# Mutating a minibinder against ribosomal protein bL9

The target is the bacterial large ribosomal subunit protein bL9.

Target sequence: MKVILKEKVNKLGDVGDIIEVPDGQARNHLIPKKLAIEASDKNLNDLKAKKESLSRKEEELVNLAKIVSKKLDGINIKIYAKENNGKLFGSITSMNISDEIAKNKITINKKNIEIKNQISTVGIHQIRIKLYKNMFKEISIEVLAKSN

Starting binder: DEELFEDVQLYFYKKFEEEIEKRGGGNEENIKYLLENKDKFLEEFKRMYKEIEKERGEEVDEEEEEEYEQEMLLYMNAKLIEAER

Folding the sequences together gives this model.
């Protein structure tokens, strides 16, 4: 009997997998415990429709991330900070970067800004922004001496 | 239950698009207003998410909340970028 798994089942598969199992295992264990449903034509069509809907949502979010990524290429991030001989009195934080990006009309949560190496000097530094799931954007920021 | 939070997201997307249509792009004051509306919509979503979880007797899942918030930010950022052009 073919069944659609509703939960991950060890040695059988993950949620949404279509597998062939003995009829007794399906009827007396998997289906009654709500671990699977029968792979009827209706249930297969419902599963297909849901997967297509999720795929379209994913494609839309990926396209939106590309739009934001392209906009980030077109902006220049400059952060002015107090320094002594090129060394800052503190370090540039993800909050500081988030605030500067917001001045360019893009809202990025500071939790999605990755600073690999502490930014404690003037000059060009690289940061990484998580735009969506596995989509990251590396941008350069320029740390400048604060005049006055 | 994912469908519930997706419906809440779609509600805010529709309201945000309505504000863009009313104001258009290119005017600095209109863009500032749309940016402030983006922040308000994010705060309203976060409040509704917490109220829904409280009514369900569940603990707030901060990772899930952040994922929904990130999707909303992405949507609103992209729509504002398009409205400026």
């Amino acid at each position: 009997m073919k069944v659609i798994l509703k939960e991950k089942v060890n040695k059988l598969g993950d949620v949404g997998d279509i597998i062939e199992v003995p009829d007794g295992q399906a009827r007396n264990h998997l289906i009654p415990k709500k671990l699977a449903i029968e792979a009827s034509d209706k249930n297969l069509n419902d599963l297909k429709a849901k997967k297509e809907s999720l795929s379209r949502k994913e494609e839309e979010l990926v396209n939106l991330a590309k739009i934001v990524s392209k906009k980030l290429d077109g902006i220049n991030i400059k952060i002015y900070a107090k320094e002594n001989n090129g060394k800052l009195f503190g370090s540039i934080t993800s909050m500081n970067i988030s605030d500067e990006i917001a001045k360019n009309k893009i809202t990025i949560n500071k939790k999605n800004i990755e600073i690999k190496n502490q930014i404690s000097t003037v000059g060009i530094h690289q940061i990484r922004i998580k735009l969506y799931k596995n989509m990251f954007k590396e941008i350069s920021i320029e740390v400048l001496a604060k005049s006055n | 239950d994912e469908e519930l939070f997706e419906d809440v997201q779609l509600y805010f997307y529709k309201k945000f698009e309505e504000e863009i249509e009313k104001r258009g792009g290119g005017n600095e004051e209109n863009i500032k207003y749309l940016l402030e509306n983006k922040d308000k919509f994010l705060e309203e979503f976060k409040r509704m998410y917490k109220e829904i979880e409280k009514e369900r007797g569940e603990e707030v899942d901060e990772e899930e909340e952040e994922e929904y918030e990130q999707e909303m930010l992405l949507y609103m950022n992209a729509k504002l970028i398009e409205a400026e052009r």

Every structure and every effect on binding described here is a computational prediction, not a measurement.

## Step 1: A78L

Q: Ala78, in binder helix 3, rests against the target's Leu64 and Ile67. How does a larger hydrophobic side chain fare there?

A: It ranks far lower than the starting design, which remains the running best. The calculation cannot place the binder reliably, suggesting that the helices sit too close together to admit leucine.

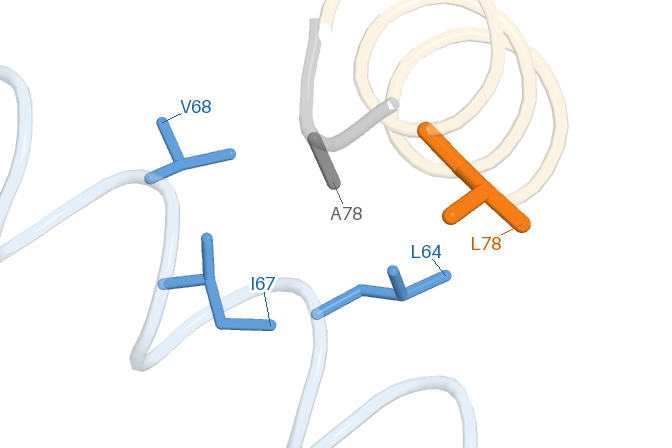
A78L beside target Leu64, Ile67 and Val68, with the old side chain gray, the new one orange and target residues blue. The close-ups each come from a single predicted structure, whose polar contacts are dashed; only those that persist from model to model count as bonds in the text.

## Step 2: E66D

Q: Glu66, in binder helix 3, forms a salt bridge with target Lys111. Does shortening it by one carbon matter?

A: The ranking is essentially unchanged, and the mutation is not kept. Asp66 preserves the bridge, and binder Glu69 gains a hydrogen bond to target Asn109. Either acid seems able to reach the lysine.

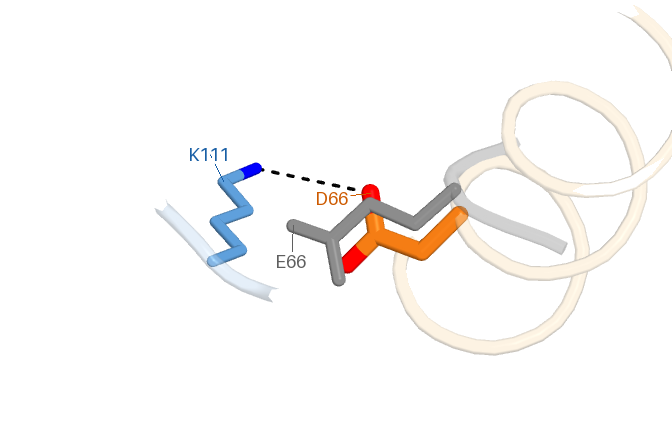
E66D beside target Lys111.

## Step 3: E6Y + L73S + N77S

Q: Binder loop residue Glu6 pairs with target Lys57. In helix 3, Leu73 touches target Thr107, while Asn77 lies against target Ile106 and Thr107 and hydrogen-bonds to the latter's backbone. What do a tyrosine and two serines do?

A: The calculation disfavors them, and they are dropped. Tyr6 touches target Lys57 but cannot form a salt bridge. Ser73 still meets Thr107, and Ser77 keeps Ile106 and the backbone bond but no longer packs against Thr107. The lost charge pair or the thinner packing could be responsible.

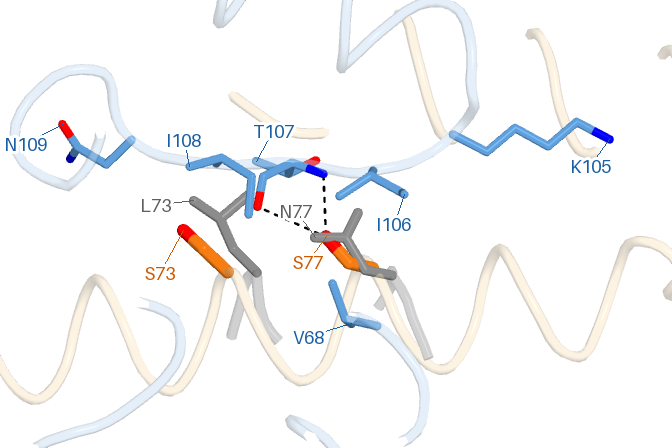
N77S and L73S near target Ile106, Thr107 and Ile108.

## Step 4: L35P + Y75V + A78L

Q: Leu35, in binder helix 2, touches target Lys105. In helix 3, Tyr75 and Ala78 share target Leu64, and Ala78 also meets Ile67. What follows from replacing all three?

A: The variant ranks far lower and is discarded. No dependable binding arrangement emerges. A78L does this alone, so any further cost of proline or valine, both poor helix formers, is hidden.

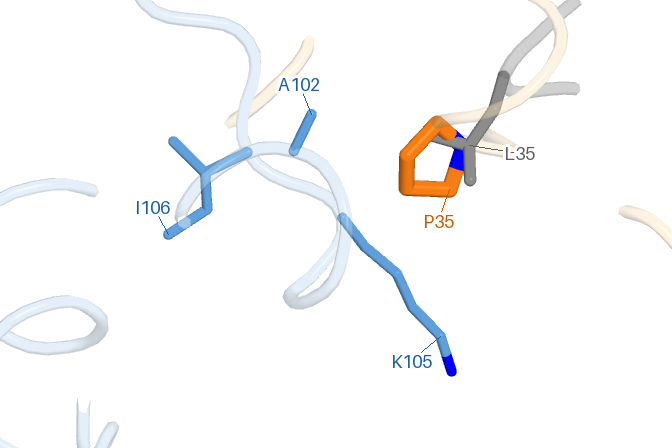
L35P, overlaid on the earlier design's pose, near target Ala102, Lys105 and Ile106.

## Step 5: L34F + K38F + M76L

Q: Lys38, in binder helix 2, hydrogen-bonds to target Thr107. Leu34 in the same helix and Met76 in helix 3 make no lasting target contact. How do two phenylalanines and a leucine compare?

A: They are predicted to stabilize the complex, and this design becomes the running best. None of the new residues touches the target consistently, but the binder shifts, bringing Leu10 of its helix 1 onto target Ser53, Leu54 and Lys57. Binder Leu35 leaves target Lys105, and the salt bridges from Glu66 to target Lys111 and Glu84 to target Lys71 are lost. Repacking within the binder may explain the gain, though no single mutation can be credited.

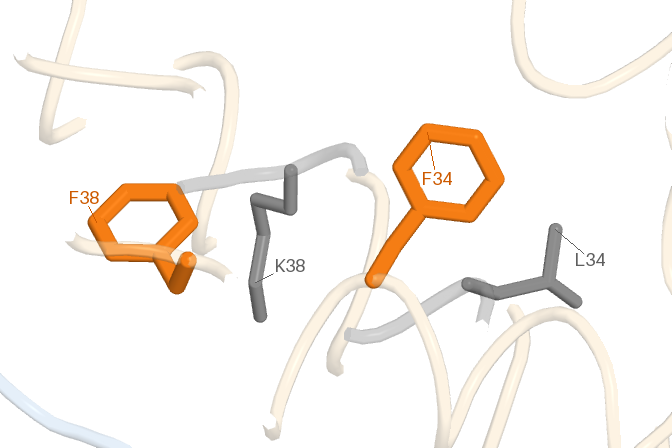
K38F and L34F, with the old binder overlaid on the new pose and no target residue near enough to draw.

## Step 6: L10M + E69A + L74F

Q: Binder Leu10 now lies on target Ser53, Leu54 and Lys57. In helix 3, Glu69 bonds to target Asn109 and Lys111, and Leu74 nestles among target Leu61, Leu64, Ala65, Val68 and Tyr132. How do these replacements rank?

A: Far lower, so the running best stands. The binder moves: Met10 misses Ser53, Ala69 loses both polar partners, and Phe74 retains only Val68. Binder Lys79 picks up target Glu60 and Leu64, but hydrogen bonds from binder Tyr13 and Gln70 disappear. The aromatic ring may fit the leucine's pocket poorly, although its effect is not isolated.

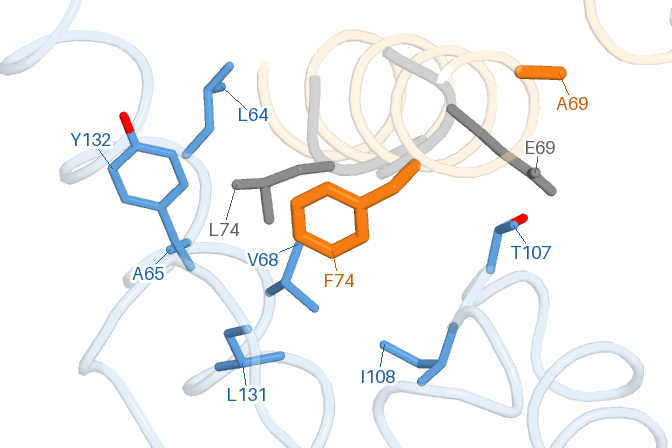
L74F and E69A near target Leu64, Ala65, Val68 and Tyr132.

## Step 7: L74Y + A78F + I81V

Q: Binder Leu74, Ala78 and Ile81 form a stripe along helix 3 that follows the target helix from Leu61 to Lys71. What happens with two aromatics and a smaller valine?

A: The combination is strongly disfavored and set aside. The binder has no reliable placement, plausibly because the rings crowd a closely fitted surface.

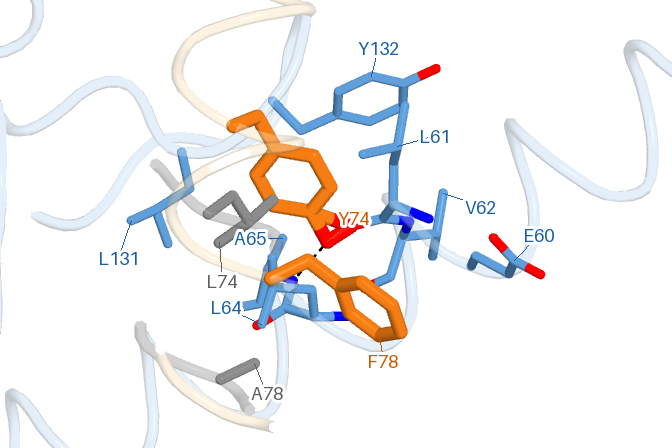
L74Y and A78F near target Leu61, Leu64, Ala65 and Tyr132.

## Step 8: N77Y

Q: Binder Asn77 sits against the target loop at Ile106 and Thr107, bonding to the Thr107 backbone. What does tyrosine do here?

A: It is predicted to destabilize the complex and is not retained. Tyr77 keeps the backbone bond but packs against target Val68 instead of the loop. New contacts appear elsewhere, including binder Leu35 and Phe38 with target Thr107, while helix 1 loses contacts with target Ser53, Lys57 and Glu60. Compact asparagine probably fits the loop better.

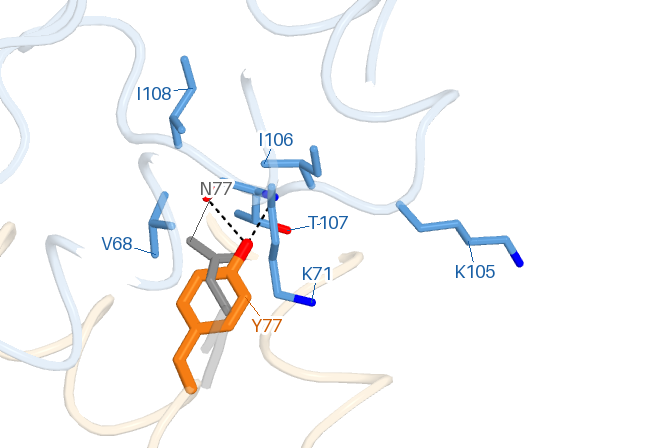
N77Y among target Val68, Ile106 and Thr107.

## Step 9: E3K + E71P + N77Q

Q: Binder loop residue Glu3 has no regular target partner. Glu71, in helix 3, pairs with target Lys57 and touches Leu61 and Tyr132, while Asn77 holds target Ile106 and Thr107. How does this trio of mutations fare?

A: It ranks far below the running best and is dropped. Lys3 stays unengaged, Pro71 keeps only Leu61, and Gln77 adds hydrogen bonds to target Lys105 and Thr107. Binder Leu73 and Glu84 lose their hold on that loop. Proline removes a salt bridge and may distort the helix, making it a likely but unproven cause.

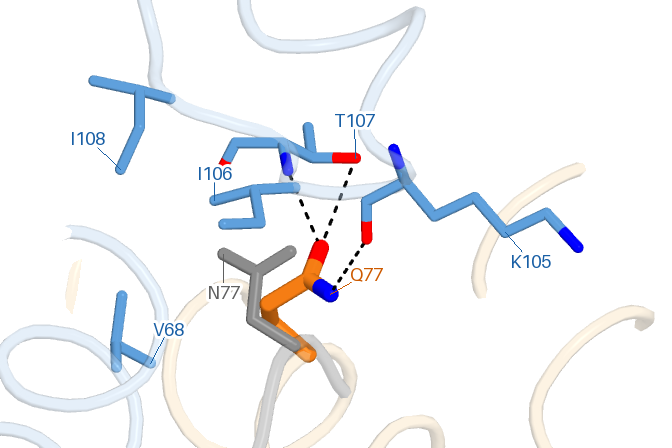
N77Q beside target Lys105, Ile106 and Thr107.

## Step 10: D7E

Q: Asp7, in a binder loop, only grazes target Lys50 and Leu54. Does a longer acid change the ranking?

A: Not appreciably, so Asp7 stays. The glutamate packs against target Lys50 and forms a salt bridge with it. Such a peripheral pair may gain little over the same charges surrounded by water.

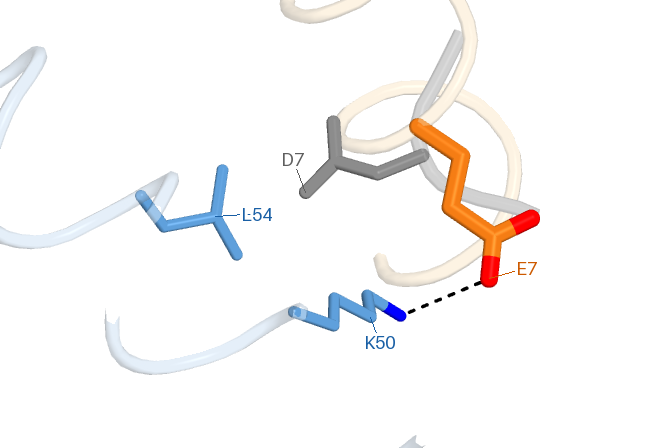
D7E near target Lys50 and Leu54.

## Step 11: I81L

Q: Ile81, in binder helix 3, contacts target Ile67, Val68 and Lys71. How does its isomer compare?

A: Leucine ranks lower and is not adopted. It keeps Val68 and Lys71, but both it and binder Ala78 lose target Ile67. Binder Glu58 also approaches the like-charged target Glu7. Since size is unchanged, the position of the side chain's branch seems to matter.

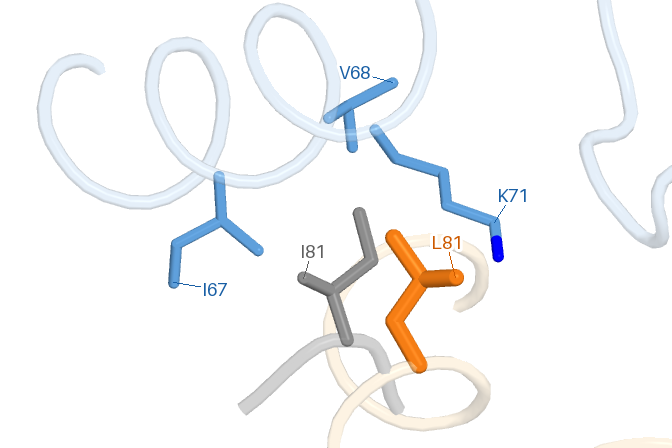
I81L against target Ile67, Val68 and Lys71.

## Step 12: I81M

Q: What if unbranched methionine takes binder Ile81's place against target Ile67, Val68 and Lys71?

A: The calculation strongly disfavors it, and Ile81 remains. Met81 keeps those partners and adds target Ile106, while binder Glu71 loses target Tyr132. These contacts do not explain so large a drop; methionine's flexibility may contribute.

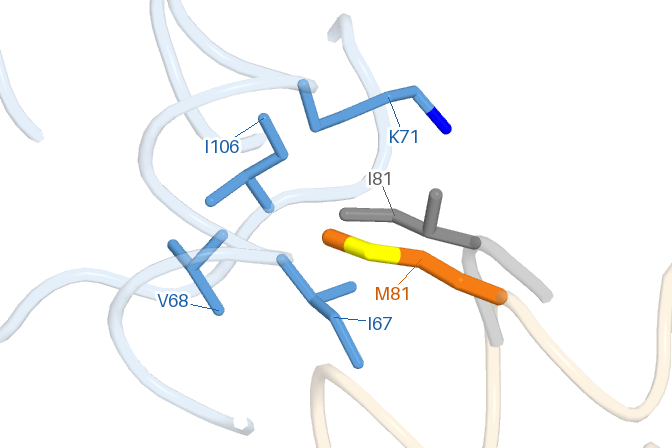
I81M with target Ile67, Val68, Lys71 and Ile106.

## Step 13: E6P + Y13I + A78L

Q: Binder Glu6 now just brushes target Lys50. Tyr13, in helix 1, lies across target Lys57, Glu60 and Leu61 and hydrogen-bonds to Glu60, while Ala78 faces target Leu64 and Ile67. What is the result of changing them together?

A: A large destabilization is predicted, leaving the running best in place. No trustworthy pose is found, as in the earlier A78L variants, so little can be learned about positions 6 and 13.

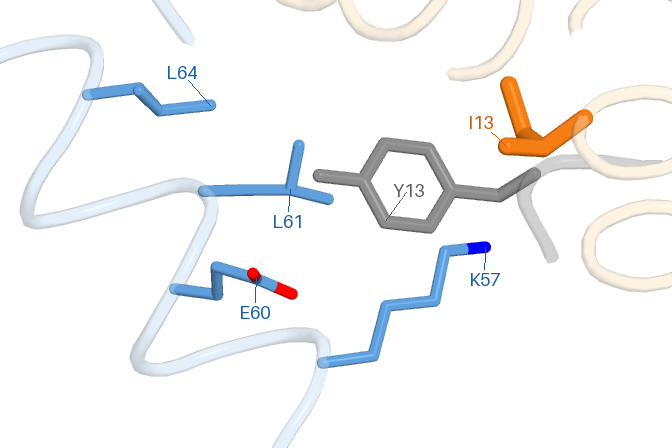
Y13I near target Lys57, Glu60, Leu61 and Leu64.

## Step 14: E66D

Q: In the running best, binder Glu66 makes only glancing contact with target Lys111. What does aspartate do in this setting?

A: It ranks higher and joins the running best. Asp66 forms a salt bridge with Lys111, although binder Glu58 comes near target Glu7. The likely difference from step 2 is that aspartate there replaces an existing bridge, whereas here it restores one lost when the binder shifted.

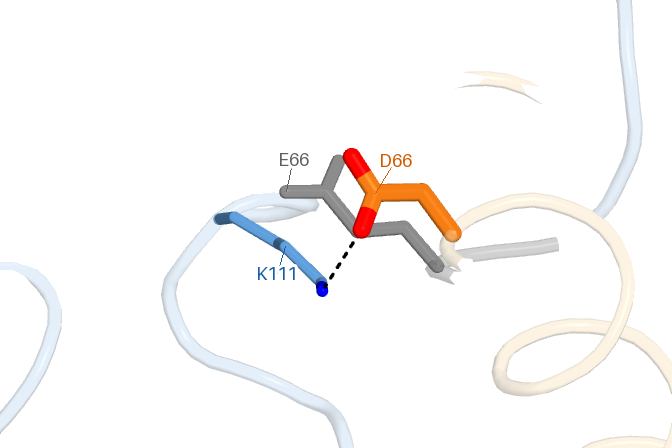
E66D next to target Lys111.

## Step 15: K14G + L35Y + E84K

Q: Binder Lys14, in helix 1, skims target Ser53, and Leu35 skims target Thr107. Glu84, in helix 3, pairs with target Lys105. How do glycine, tyrosine and a reversed charge fare?

A: Together they are disfavored, and none is kept. Tyr35 hydrogen-bonds to target Lys105 and Thr107, but Lys84 puts a positive charge beside Lys105, and binder Glu69 loses its bridge to target Lys111. Repulsion, perhaps with a helix loosened by glycine, may outweigh the new bonds.

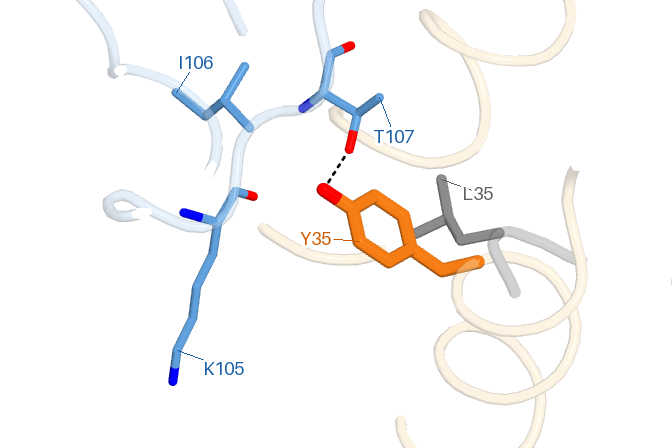
L35Y beside target Lys105, Ile106 and Thr107.

## Step 16: E58I + L73M + I81M

Q: Binder loop residue Glu58 sits near the like-charged target Glu7. Leu73 touches target Thr107, and Ile81 meets target Ile67, Val68 and Lys71. What do an isoleucine and two methionines bring?

A: The design ranks far lower and is discarded. Ile58 removes the like-charge pairing, and Met73 extends to target Ile108 and Asn109. However, the binder shifts, Met81 lacks Val68, and helix 1 loses packing against target Leu54 and Lys57. I81M, strongly disfavored alone, could account for the result.

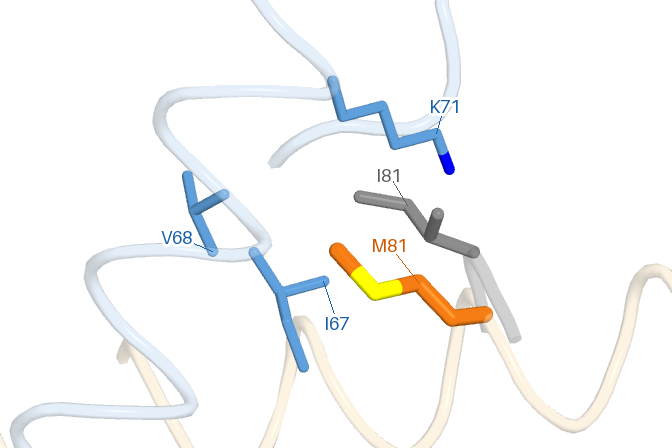
I81M facing target Ile67, Val68 and Lys71.

## Step 17: E3D + Y75V + A78L

Q: Binder Glu3 makes no lasting target contact, Tyr75 leans on target Leu64, and Ala78 touches target Leu64 and Ile67. Where does this combination rank?

A: Far below the running best, which is retained. The binder again cannot be placed with confidence, consistent with crowding by Leu78. The other mutations cannot be judged separately.

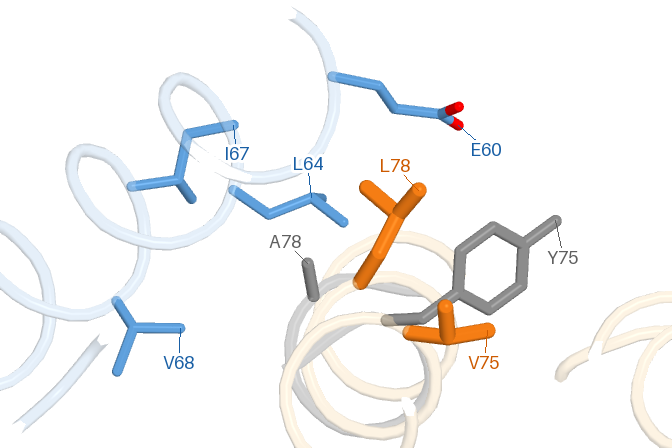
A78L and Y75V near target Glu60, Leu64, Ile67 and Val68.

## The overall best: L34F + K38F + E66D + M76L

The design from step 14 ranks far higher than the start, and its interface is predicted with confidence.

Final binder: DEELFEDVQLYFYKKFEEEIEKRGGGNEENIKYFLENFDKFLEEFKRMYKEIEKERGEEVDEEEEDEYEQEMLLYLNAKLIEAER

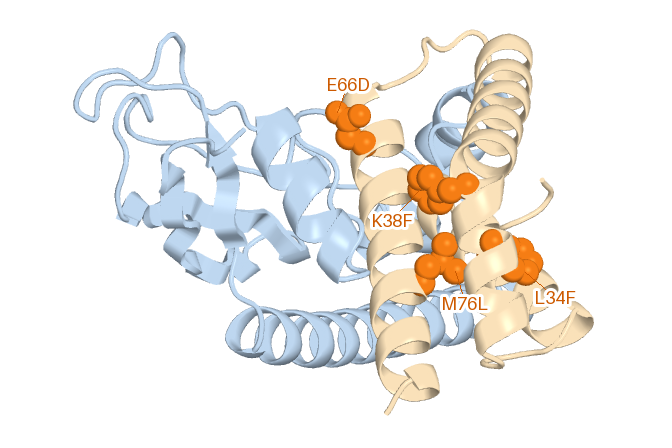
The final complex, with the target pale blue, the binder pale orange and side chains that differ from the start as orange spheres.

## What this target wants from a binder

The predictions favor a closely fitted hydrophobic stripe on binder helix 3: leucine at 74 in the pocket around target Leu61, Val68 and Tyr132, small alanine at 78 against target Leu64 and Ile67, and isoleucine at 81. Single mutations support the choices at 78 and 81, while the case for Leu74 rests on its contacts and on combined mutations.

Around this stripe, the favored design places compact Asn77 at the backbone of target Thr107, and acids opposite target lysines: Asp66 and Glu69 at Lys111, Glu71 at Lys57, and Glu84 at Lys105. Binder Leu10 and Tyr13 extend the packing along the target helix from Ser53 to Leu61. Binder Phe34, Phe38 and Leu76 are favored as a group, apparently acting indirectly.

The predictions argue against bulk at 78, leucine or methionine at 81, and tyrosine at 77. Less certainly, they disfavor aromatics at 74, proline or glycine within helices, and a positive charge at 84. Extra contacts alone do not ensure a higher rank; the calculation appears to favor side chains that fit while leaving the rest of the interface intact.